# Substitutions in a nanobody against a CBS-domain protein

The target is a signal transduction protein with CBS domains from Thermoprotei.

Target sequence: MYVVRKVGELIKREPVTVSPSTSIRDAVKLMNERNVGSVVITDPEGRVLGIFTERDLVRVIAGDISLDSDIGSVMTKNPVVVFEEDPVSKAVTIMAERRIRHLPVVTRRGTLRGVITARDITETFKKYLDELGDVGD

Starting nanobody, numbered sequentially along the chain: QVQLQESGGGLVEAGGSLRLSCLGSGLFDDFYYMGWFRQAPGKEREFVASILWSGDSTNYADSVKGRFTISRDNAKNTVYLQMSSLKPEDTAVYYCAGDDNLGAWVWGQGTQVTVSS

Modelled complex:
């Protein structure tokens, strides 16, 4: 059985993106419609400017920030990213050390390819454990 | 319709300076993001610099850090790119881009910068 070696191999869906002037309300509606826990904010050529997650929404609500505000004002700016050719172990290390659950994946030119989540990692690892249990003994 | 118009390009000797301007016009010309991009002949367009509404959040491509400065004057709805220590590899058409308050991207038509050795 092949082991997933590169971060790009974990990407299962097209990334959900918005522009910086998208309202928080519209971004959250899109998150709900697409059933995702984050959106990536990009420039006009798909370079990552920021990320906004469900945890960020908790802070927005707790801080009484208007949902009509631009998402650029509340996004995590210049988030840590990984390259699609990076080993999965690098992504796991970053997520654990930085305590983040959503990690944008980019090309070598910096263009967004997707987002991997802690759940993606966990589900992949669970798969490997199940396969090991099916092998002999 | 919101429009962006670049100006200030031209021919300059290596080591020289130019200041590019990007003027926004239209009813909904409050851009949260404004950025400069450039495209040299036969190459893909590349990011140069960006600035957010507050003016506090700027970003630069590594190739221009320390030589180029982006700024904005919100009262004039204008973004500037001050280019210094210009090199022949800075030769390109320079485009500005912004997102309108509906989340759509707007691009200018571009201005040519040519740096002679």
């Amino acid at each position: 059985m092949y082991v997933v070696r590169k971060v790009g191999e974990l990407i299962k869906r097209e990334p959900v993106t918005v522009s910086p002037s998208t309202s928080i309300r519209d971004a959250v509606k899109l998150m709900n419609e697409r059933n995702v826990g984050s959106v990536v904010i990009t420039d006009p050529e798909g370079r990552v400017l920021g990320i906004f997650t469900e945890r960020d929404l908790v802070r927005v609500i707790a801080g009484d920030i208007s949902l009509d505000s631009d998402i650029g004002s509340v996004m995590t700016k210049n988030p840590v990213v990984v390259f699609e050719e990076d080993p999965v172990s690098k992504a796991v290390t970053i997520m654990a050390e930085r305590r983040i659950r959503h990690l944008p994946v980019v090309t070598r030119r910096g263009t967004l390819r997707g987002v991997i989540t802690a759940r993606d990692i966990t589900e992949t690892f669970k798969k490997y454990l199940d396969e090991l249990g099916d092998v002999g003994d | 319709q919101v429009q962006l118009q670049e100006s200030g390009g031209g021919l300059v000797e290596a080591g020289g300076s130019l200041r590019l301007s990007c003027l926004g016009s239209g009813l909904f010309d409050d851009f949260y993001y404004m950025g400069w991009f450039r495209q040299a002949p036969g190459k893909e367009r590349e990011f140069v610099a960006s600035i957010l509404w507050s003016g506090d959040s700027t970003n630069y491509a590594d190739s221009v850090k320390g030589r180029f400065t982006i700024s904005r004057d919100n009262a004039k709805n204008t973004v500037y790119l001050q280019m210094s220590s210009l090199k022949p590899e800075d030769t390109a058409v320079y485009y500005c881009a912004g997102d309108d308050n509906l989340g759509a991207w707007v691009w200018g038509q571009g201005t040519q910068v040519t740096v002679s050795s």

All structures and binding changes here are computed predictions rather than measurements.

## Step 1: Y32S

Problem: What does shrinking the binder's Y32, in CDR1, do?

Solution: Y32S is predicted to bind more tightly and becomes the current lead. Tyrosine reaches the backbone of target G72 and S73. Serine instead hydrogen-bonds to target S21 and D70, while binder L52 gains packing against target P20 and M75. The smaller residue may let the surfaces settle together.

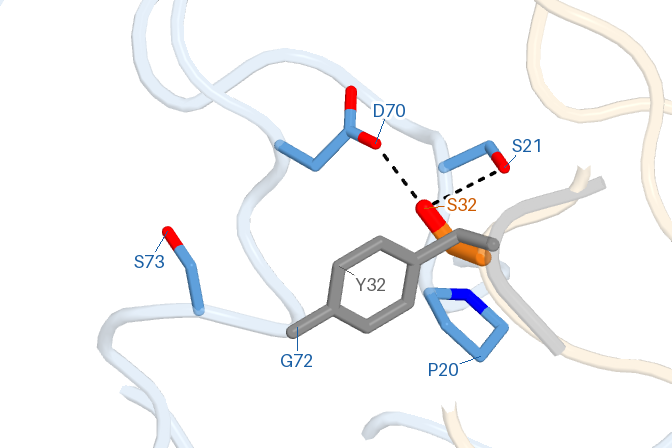
Y32S, with the old side chain gray, the new one orange, and target P20, S21, D70, G72 and S73 blue. The close-ups each come from a single predicted structure, whose polar contacts are dashed; some don't hold up in repeat predictions, and the text doesn't count them.

## Step 2: S32T, D99R, W105F

Problem: What if a charge reversal accompanies two conservative substitutions?

Solution: S32T, D99R and W105F bring a large predicted loss, with no reliable pose. Removing D99's hydrogen bonds to target S19 and S21 may contribute.

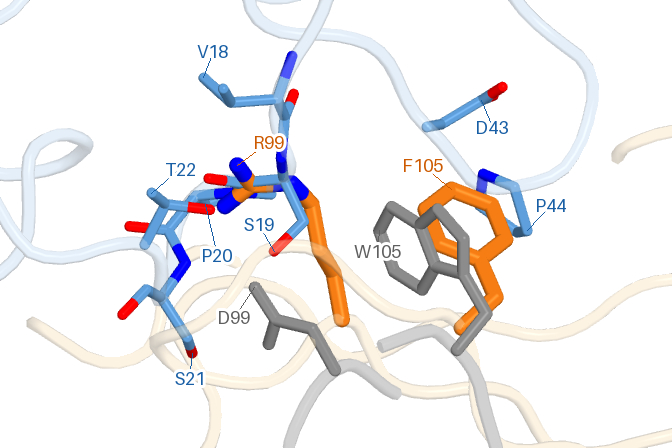
D99R and W105F overlaid on the earlier pose, near target S19, S21 and P44.

## Step 3: W105Y

Problem: How does tyrosine compare with tryptophan in CDR3?

Solution: Predicted affinity decreases sharply with W105Y. The smaller ring gains a hydrogen bond to target T42's backbone but leaves target P20. Binder S32 also loses its hydrogen bonds to target S21, and binder F47 its contact with target R47.

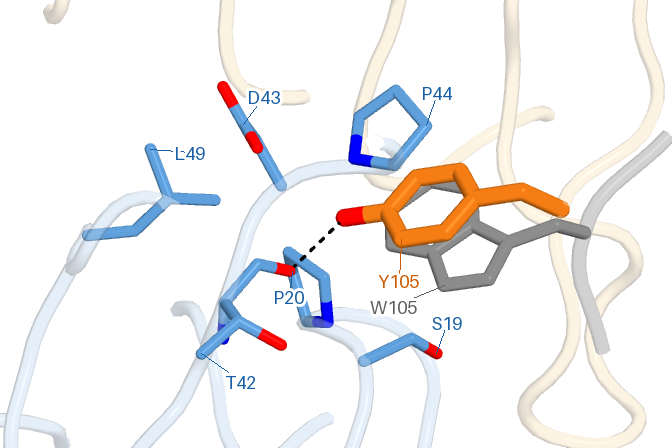
W105Y among target P20, T42, D43 and P44.

## Step 4: D99S, D100L, G103P

Problem: What if CDR3 sheds two acids and gains a proline?

Solution: The D99S, D100L, G103P variant is predicted to bind far more weakly and cannot be placed confidently. Binder D99 and G103's backbone both hydrogen-bond to target S19 in the current lead, an arrangement these substitutions could disrupt.

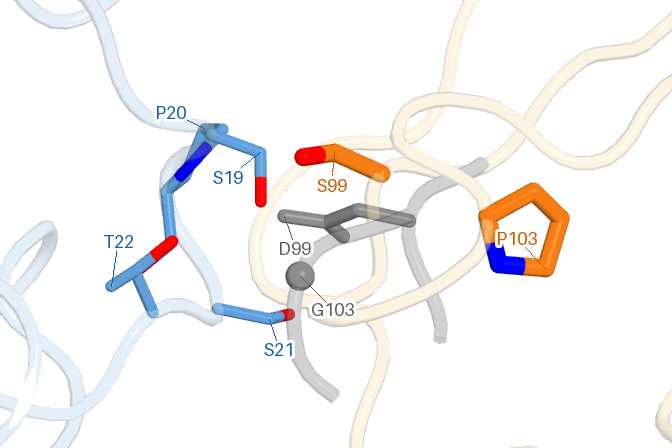
D99S and G103P overlaid on the earlier pose, near target S19 and S21.

## Step 5: L52I, D99S, W105Y

Problem: What comes of changing three residues around target P20?

Solution: L52I, D99S and W105Y give a large predicted loss. All three original side chains touch that proline, but without a dependable pose the cause stays unresolved.

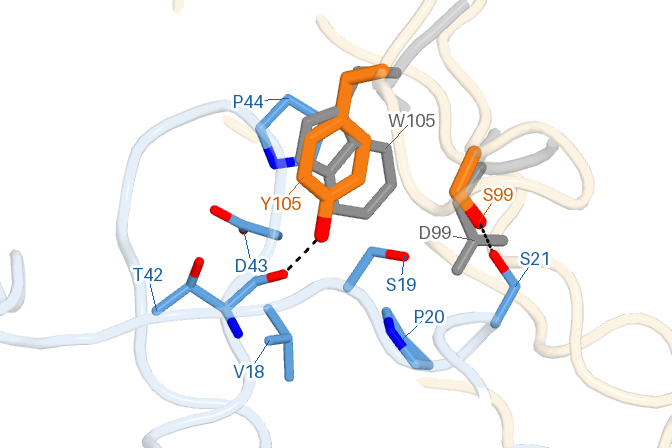
W105Y and D99S near target S19, P20, S21 and P44.

## Step 6: G55D, D99S, N101K

Problem: What does redistributing the loops' charges do?

Solution: With G55D, D99S and N101K, predicted affinity decreases. D55 adds a salt bridge to target K77, while K101 stays peripheral. S99 still hydrogen-bonds to target S19 and S21 but lacks aspartate's packing, which may outweigh the new bridge.

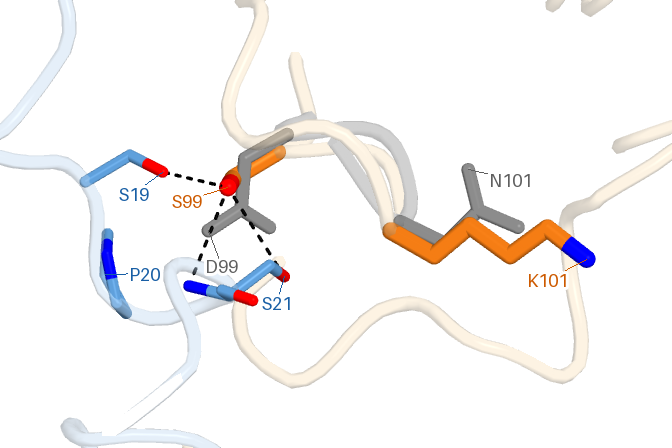
D99S and N101K beside target S19, P20 and S21.

## Step 7: S32Q, Y33L, W105I

Problem: What if two aromatics become aliphatic and binder S32 lengthens?

Solution: S32Q, Y33L and W105I cause a steep predicted loss, leaving the pose uncertain. Both original rings lie against target P20, D43 and P44, which branched chains may cover poorly.

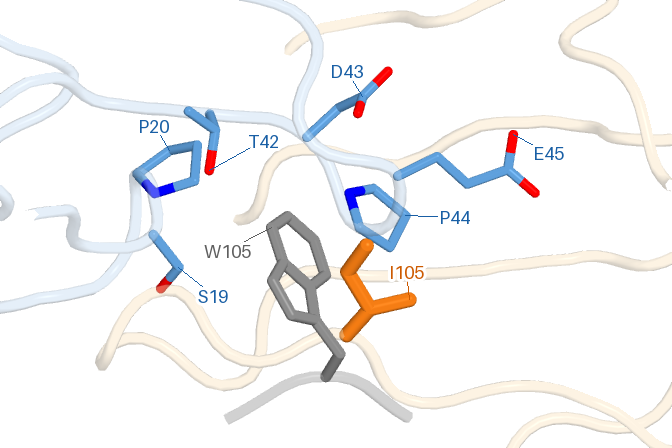
W105I overlaid on the earlier pose, near target P20, D43 and P44.

## Step 8: S32K, L52S, W105I

Problem: How does that isoleucine fare with different partners?

Solution: The S32K, L52S, W105I design is predicted to bind much more weakly. No trustworthy pose emerges, though losing L52's hydrophobic contact with target P20 and M75 could play a part.

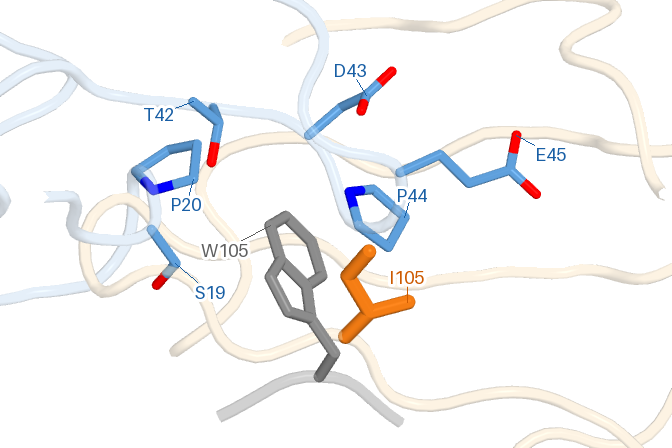
W105I overlaid on the earlier pose, beside target S19, P20 and P44.

## Step 9: D100L, L102R, W105Y

Problem: What happens when Y105 comes with a more positive CDR3?

Solution: Predicted affinity increases with D100L, L102R and W105Y, and all three carry forward. L100 makes no lasting contact, R102 only grazes target S21, and Y105 again bonds to target T42's backbone. Binder A97 now meets target P44, and binder G103 gains a backbone hydrogen bond to target S21.

Since W105Y alone is a large predicted loss, its companions apparently make the difference, perhaps through loop shape or charge. Their own contacts do not explain it.

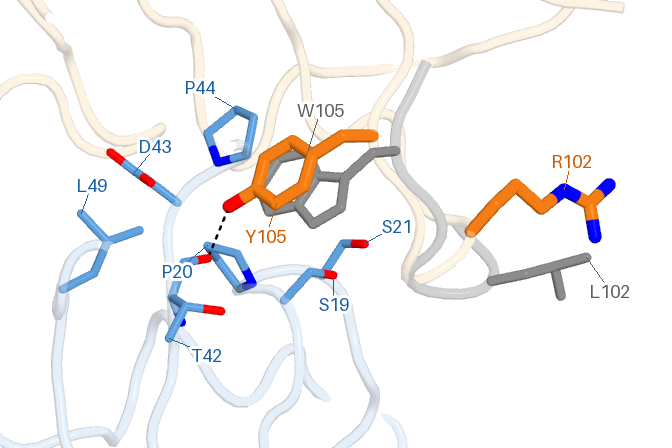
W105Y and L102R near target S21, T42 and P44.

## Step 10: S32H, R102N, Y105H

Problem: How do two histidines and an asparagine fit?

Solution: A large predicted loss follows S32H, R102N and Y105H, with no convincing pose. Histidines may fail to reproduce the hydrogen bonds from S32 to target D70 and from Y105 to target T42.

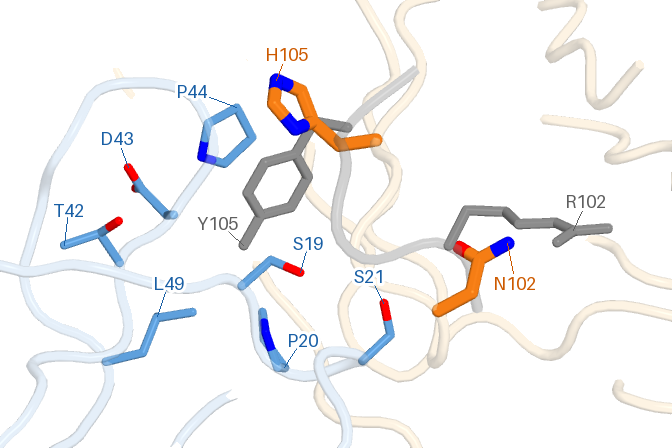
Y105H and R102N overlaid on the earlier pose, near target S21 and T42.

## Step 11: Y33H, D99V, N101S

Problem: What if binder D99 turns hydrophobic while two other residues shrink?

Solution: Y33H, D99V and N101S greatly decrease predicted affinity. The pose is unresolved, but valine cannot supply aspartate's side-chain hydrogen bonds, and histidine may cover target P44 and L49 less well than tyrosine.

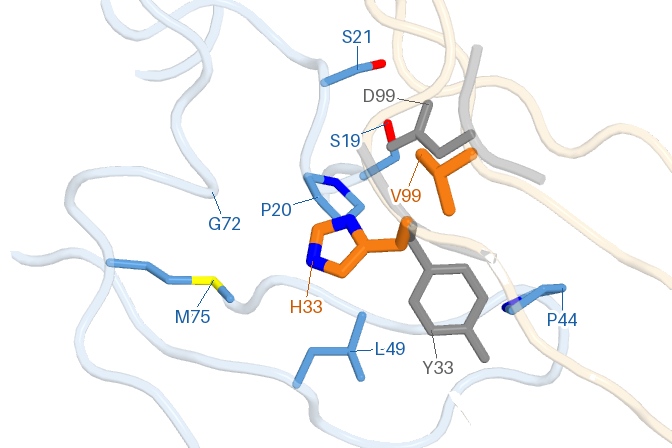
Y33H and D99V overlaid on the earlier pose, near target S21, P44 and L49.

## Step 12: S32E, Y33E, N59R

Problem: What do new charges in CDR1 and CDR2 bring?

Solution: S32E, Y33E and N59R produce a heavy predicted loss and no credible placement. Target D70, formerly S32's partner, might repel glutamate, and Y33's aromatic surface is gone.

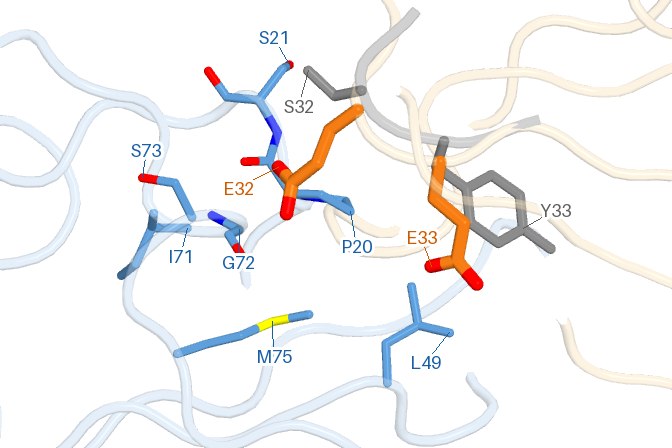
S32E and Y33E overlaid on the earlier pose, near target P20, S21 and L49.

## Step 13: R102Y, G103Y, A104S

Problem: How does CDR3 respond to extra rings?

Solution: With R102Y, G103Y and A104S, the nanobody is predicted to bind far more weakly. The pose shifts, and the tyrosines reach target D26 and L30. G103's backbone hydrogen bonds to target S19 and S21 disappear, suggesting that added bulk displaces the loop.

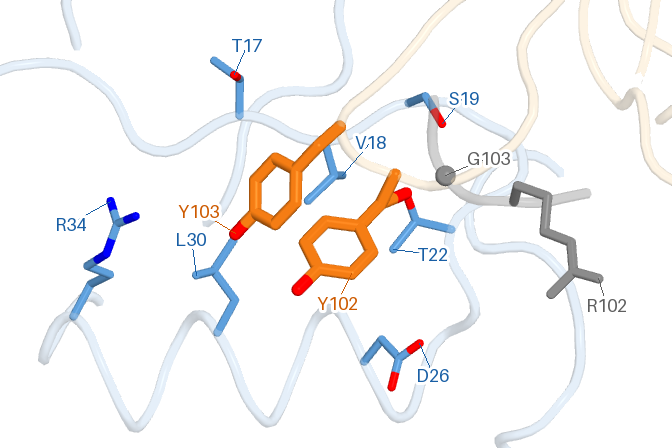
R102Y and G103Y near target D26 and L30, with the old binder overlaid on the new pose.

## Step 14: N59V, A104S, Y105T

Problem: What if a set of small residues includes threonine at binder position 105?

Solution: Predicted affinity falls steeply with N59V, A104S and Y105T, and the pose is doubtful. N59 and A104 hardly touch the target, so losing Y105's ring against target D43 and P44 is the likeliest cause.

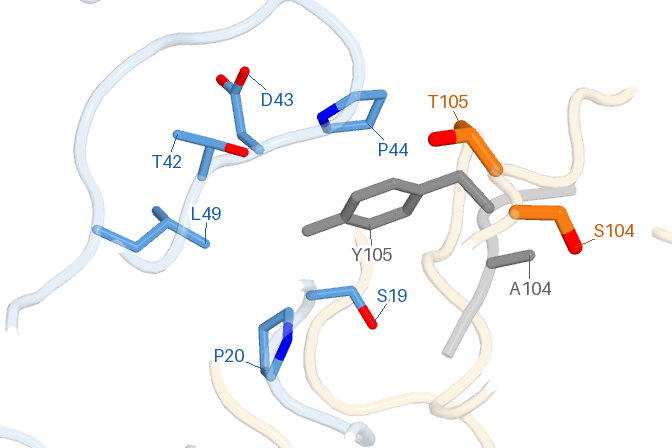
Y105T and A104S overlaid on the earlier pose, near target S19, D43 and P44.

## Step 15: D99S

Problem: What does serine at binder position 99 do alone?

Solution: D99S gives a predicted loss. Aspartate hydrogen-bonds to target S19 and S21, including S21's backbone, whereas serine only brushes them here. As in step 6, the shorter side chain seems to fill this site less well.

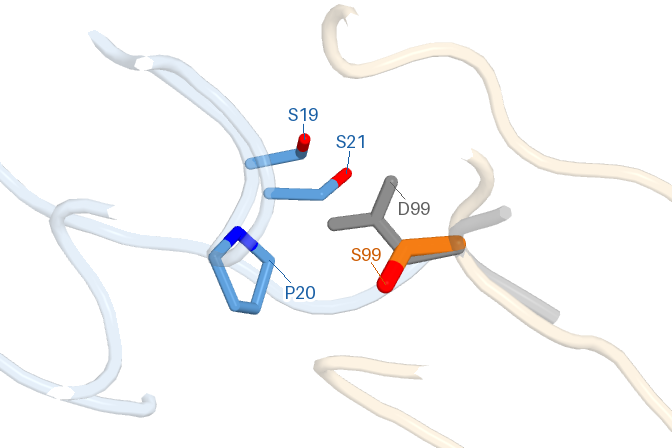
D99S beside target S19, P20 and S21.

## Step 16: G55D, S57F, N101K

Problem: What if CDR2 gains an acid and a ring, and CDR3 a lysine?

Solution: The G55D, S57F, N101K variant is predicted to bind more tightly and becomes the current lead. D55 forms a salt bridge with target K77 where glycine had no stable contact. F57 rests against target K77 and N78, which serine only skimmed, and binder N59 regains a hydrogen bond to N78. K101 remains marginal.

Lysine has a charged tip on a hydrocarbon stem, so an acid paired with a ring plausibly suits K77, although neither is tested alone.

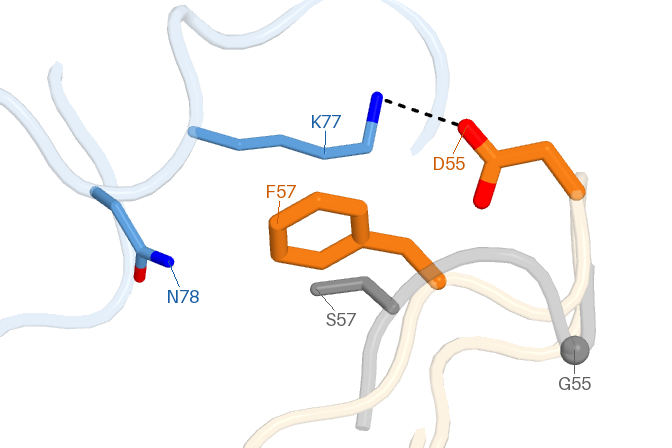
S57F and G55D beside target K77 and N78.

## Step 17: S32N, F57Q, Y105V

Problem: How do two amides and a valine serve at these contacts?

Solution: S32N, F57Q and Y105V yield a large predicted loss without a reliable pose. Removing the rings against target K77 and P44 may loosen both patches at once.

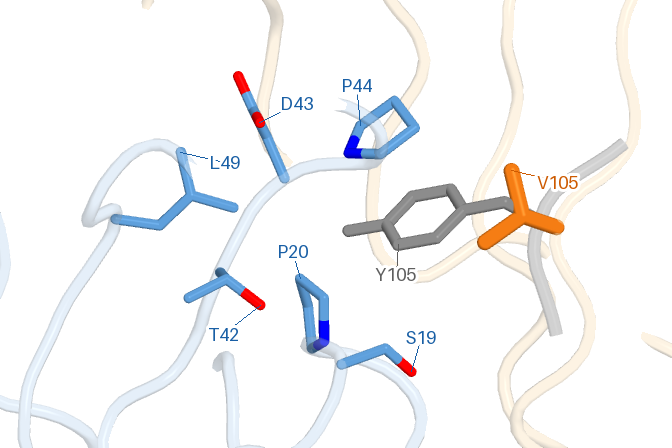
Y105V overlaid on the earlier pose, near target T42, D43 and P44.

## Step 18: L52W

Problem: What does a larger hydrophobic residue do beside target M75?

Solution: L52W is predicted to bind much more weakly. Tryptophan keeps target P20 and M75 and trades K77 for L49. Binder S32 loses packing with target S21, and binder Y33 with target P20 and P44, suggesting that the ring crowds CDR1.

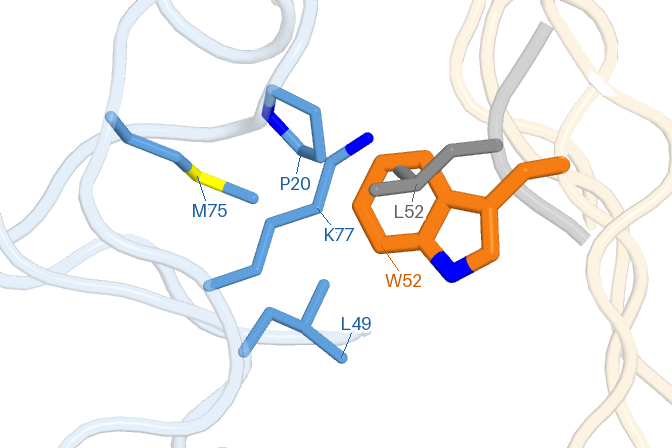
L52W among target P20, L49, M75 and K77.

## The final design

The best design comes from step 16. It carries Y32S, G55D, S57F, D100L, N101K, L102R and W105Y, has a confidently modelled interface, and is predicted to bind far more tightly than the start.

Final sequence: QVQLQESGGGLVEAGGSLRLSCLGSGLFDDFSYMGWFRQAPGKEREFVASILWSDDFTNYADSVKGRFTISRDNAKNTVYLQMSSLKPEDTAVYYCAGDLKRGAYVWGQGTQVTVSS

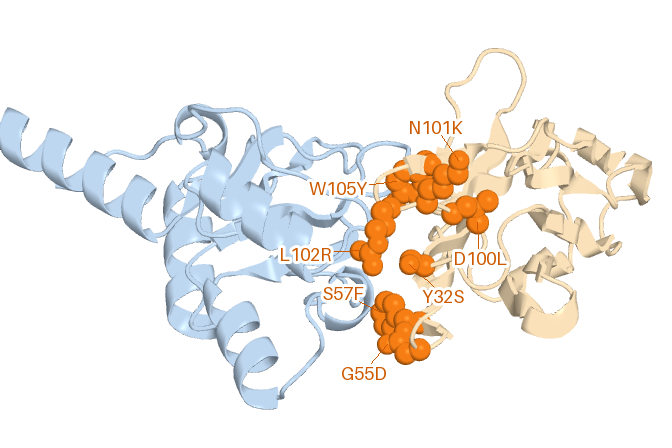
The final complex, with the target pale blue, the binder pale orange and substituted side chains as orange spheres.

## What this target wants

Around target S19, S21 and D70, the predictions favor compact hydrogen-bonding partners: serine at binder position 32, aspartate at 99 and the backbone of glycine at 103. Target D43 and P44 take aromatic cover from binder Y33 and from tryptophan or, depending on the surrounding loop, tyrosine at 105. Framework F37 and W107 extend that cover.

Near target M75, K77 and N78, the favored binder combination is a modestly sized L52, acidic D55 and aromatic F57.

The predictions argue against shortening D99, putting tryptophan at 52 or loading 102 and 103 with rings. Every variant with something other than tryptophan or tyrosine at 105, or with S32 replaced, also shows a large predicted loss, though always alongside other substitutions.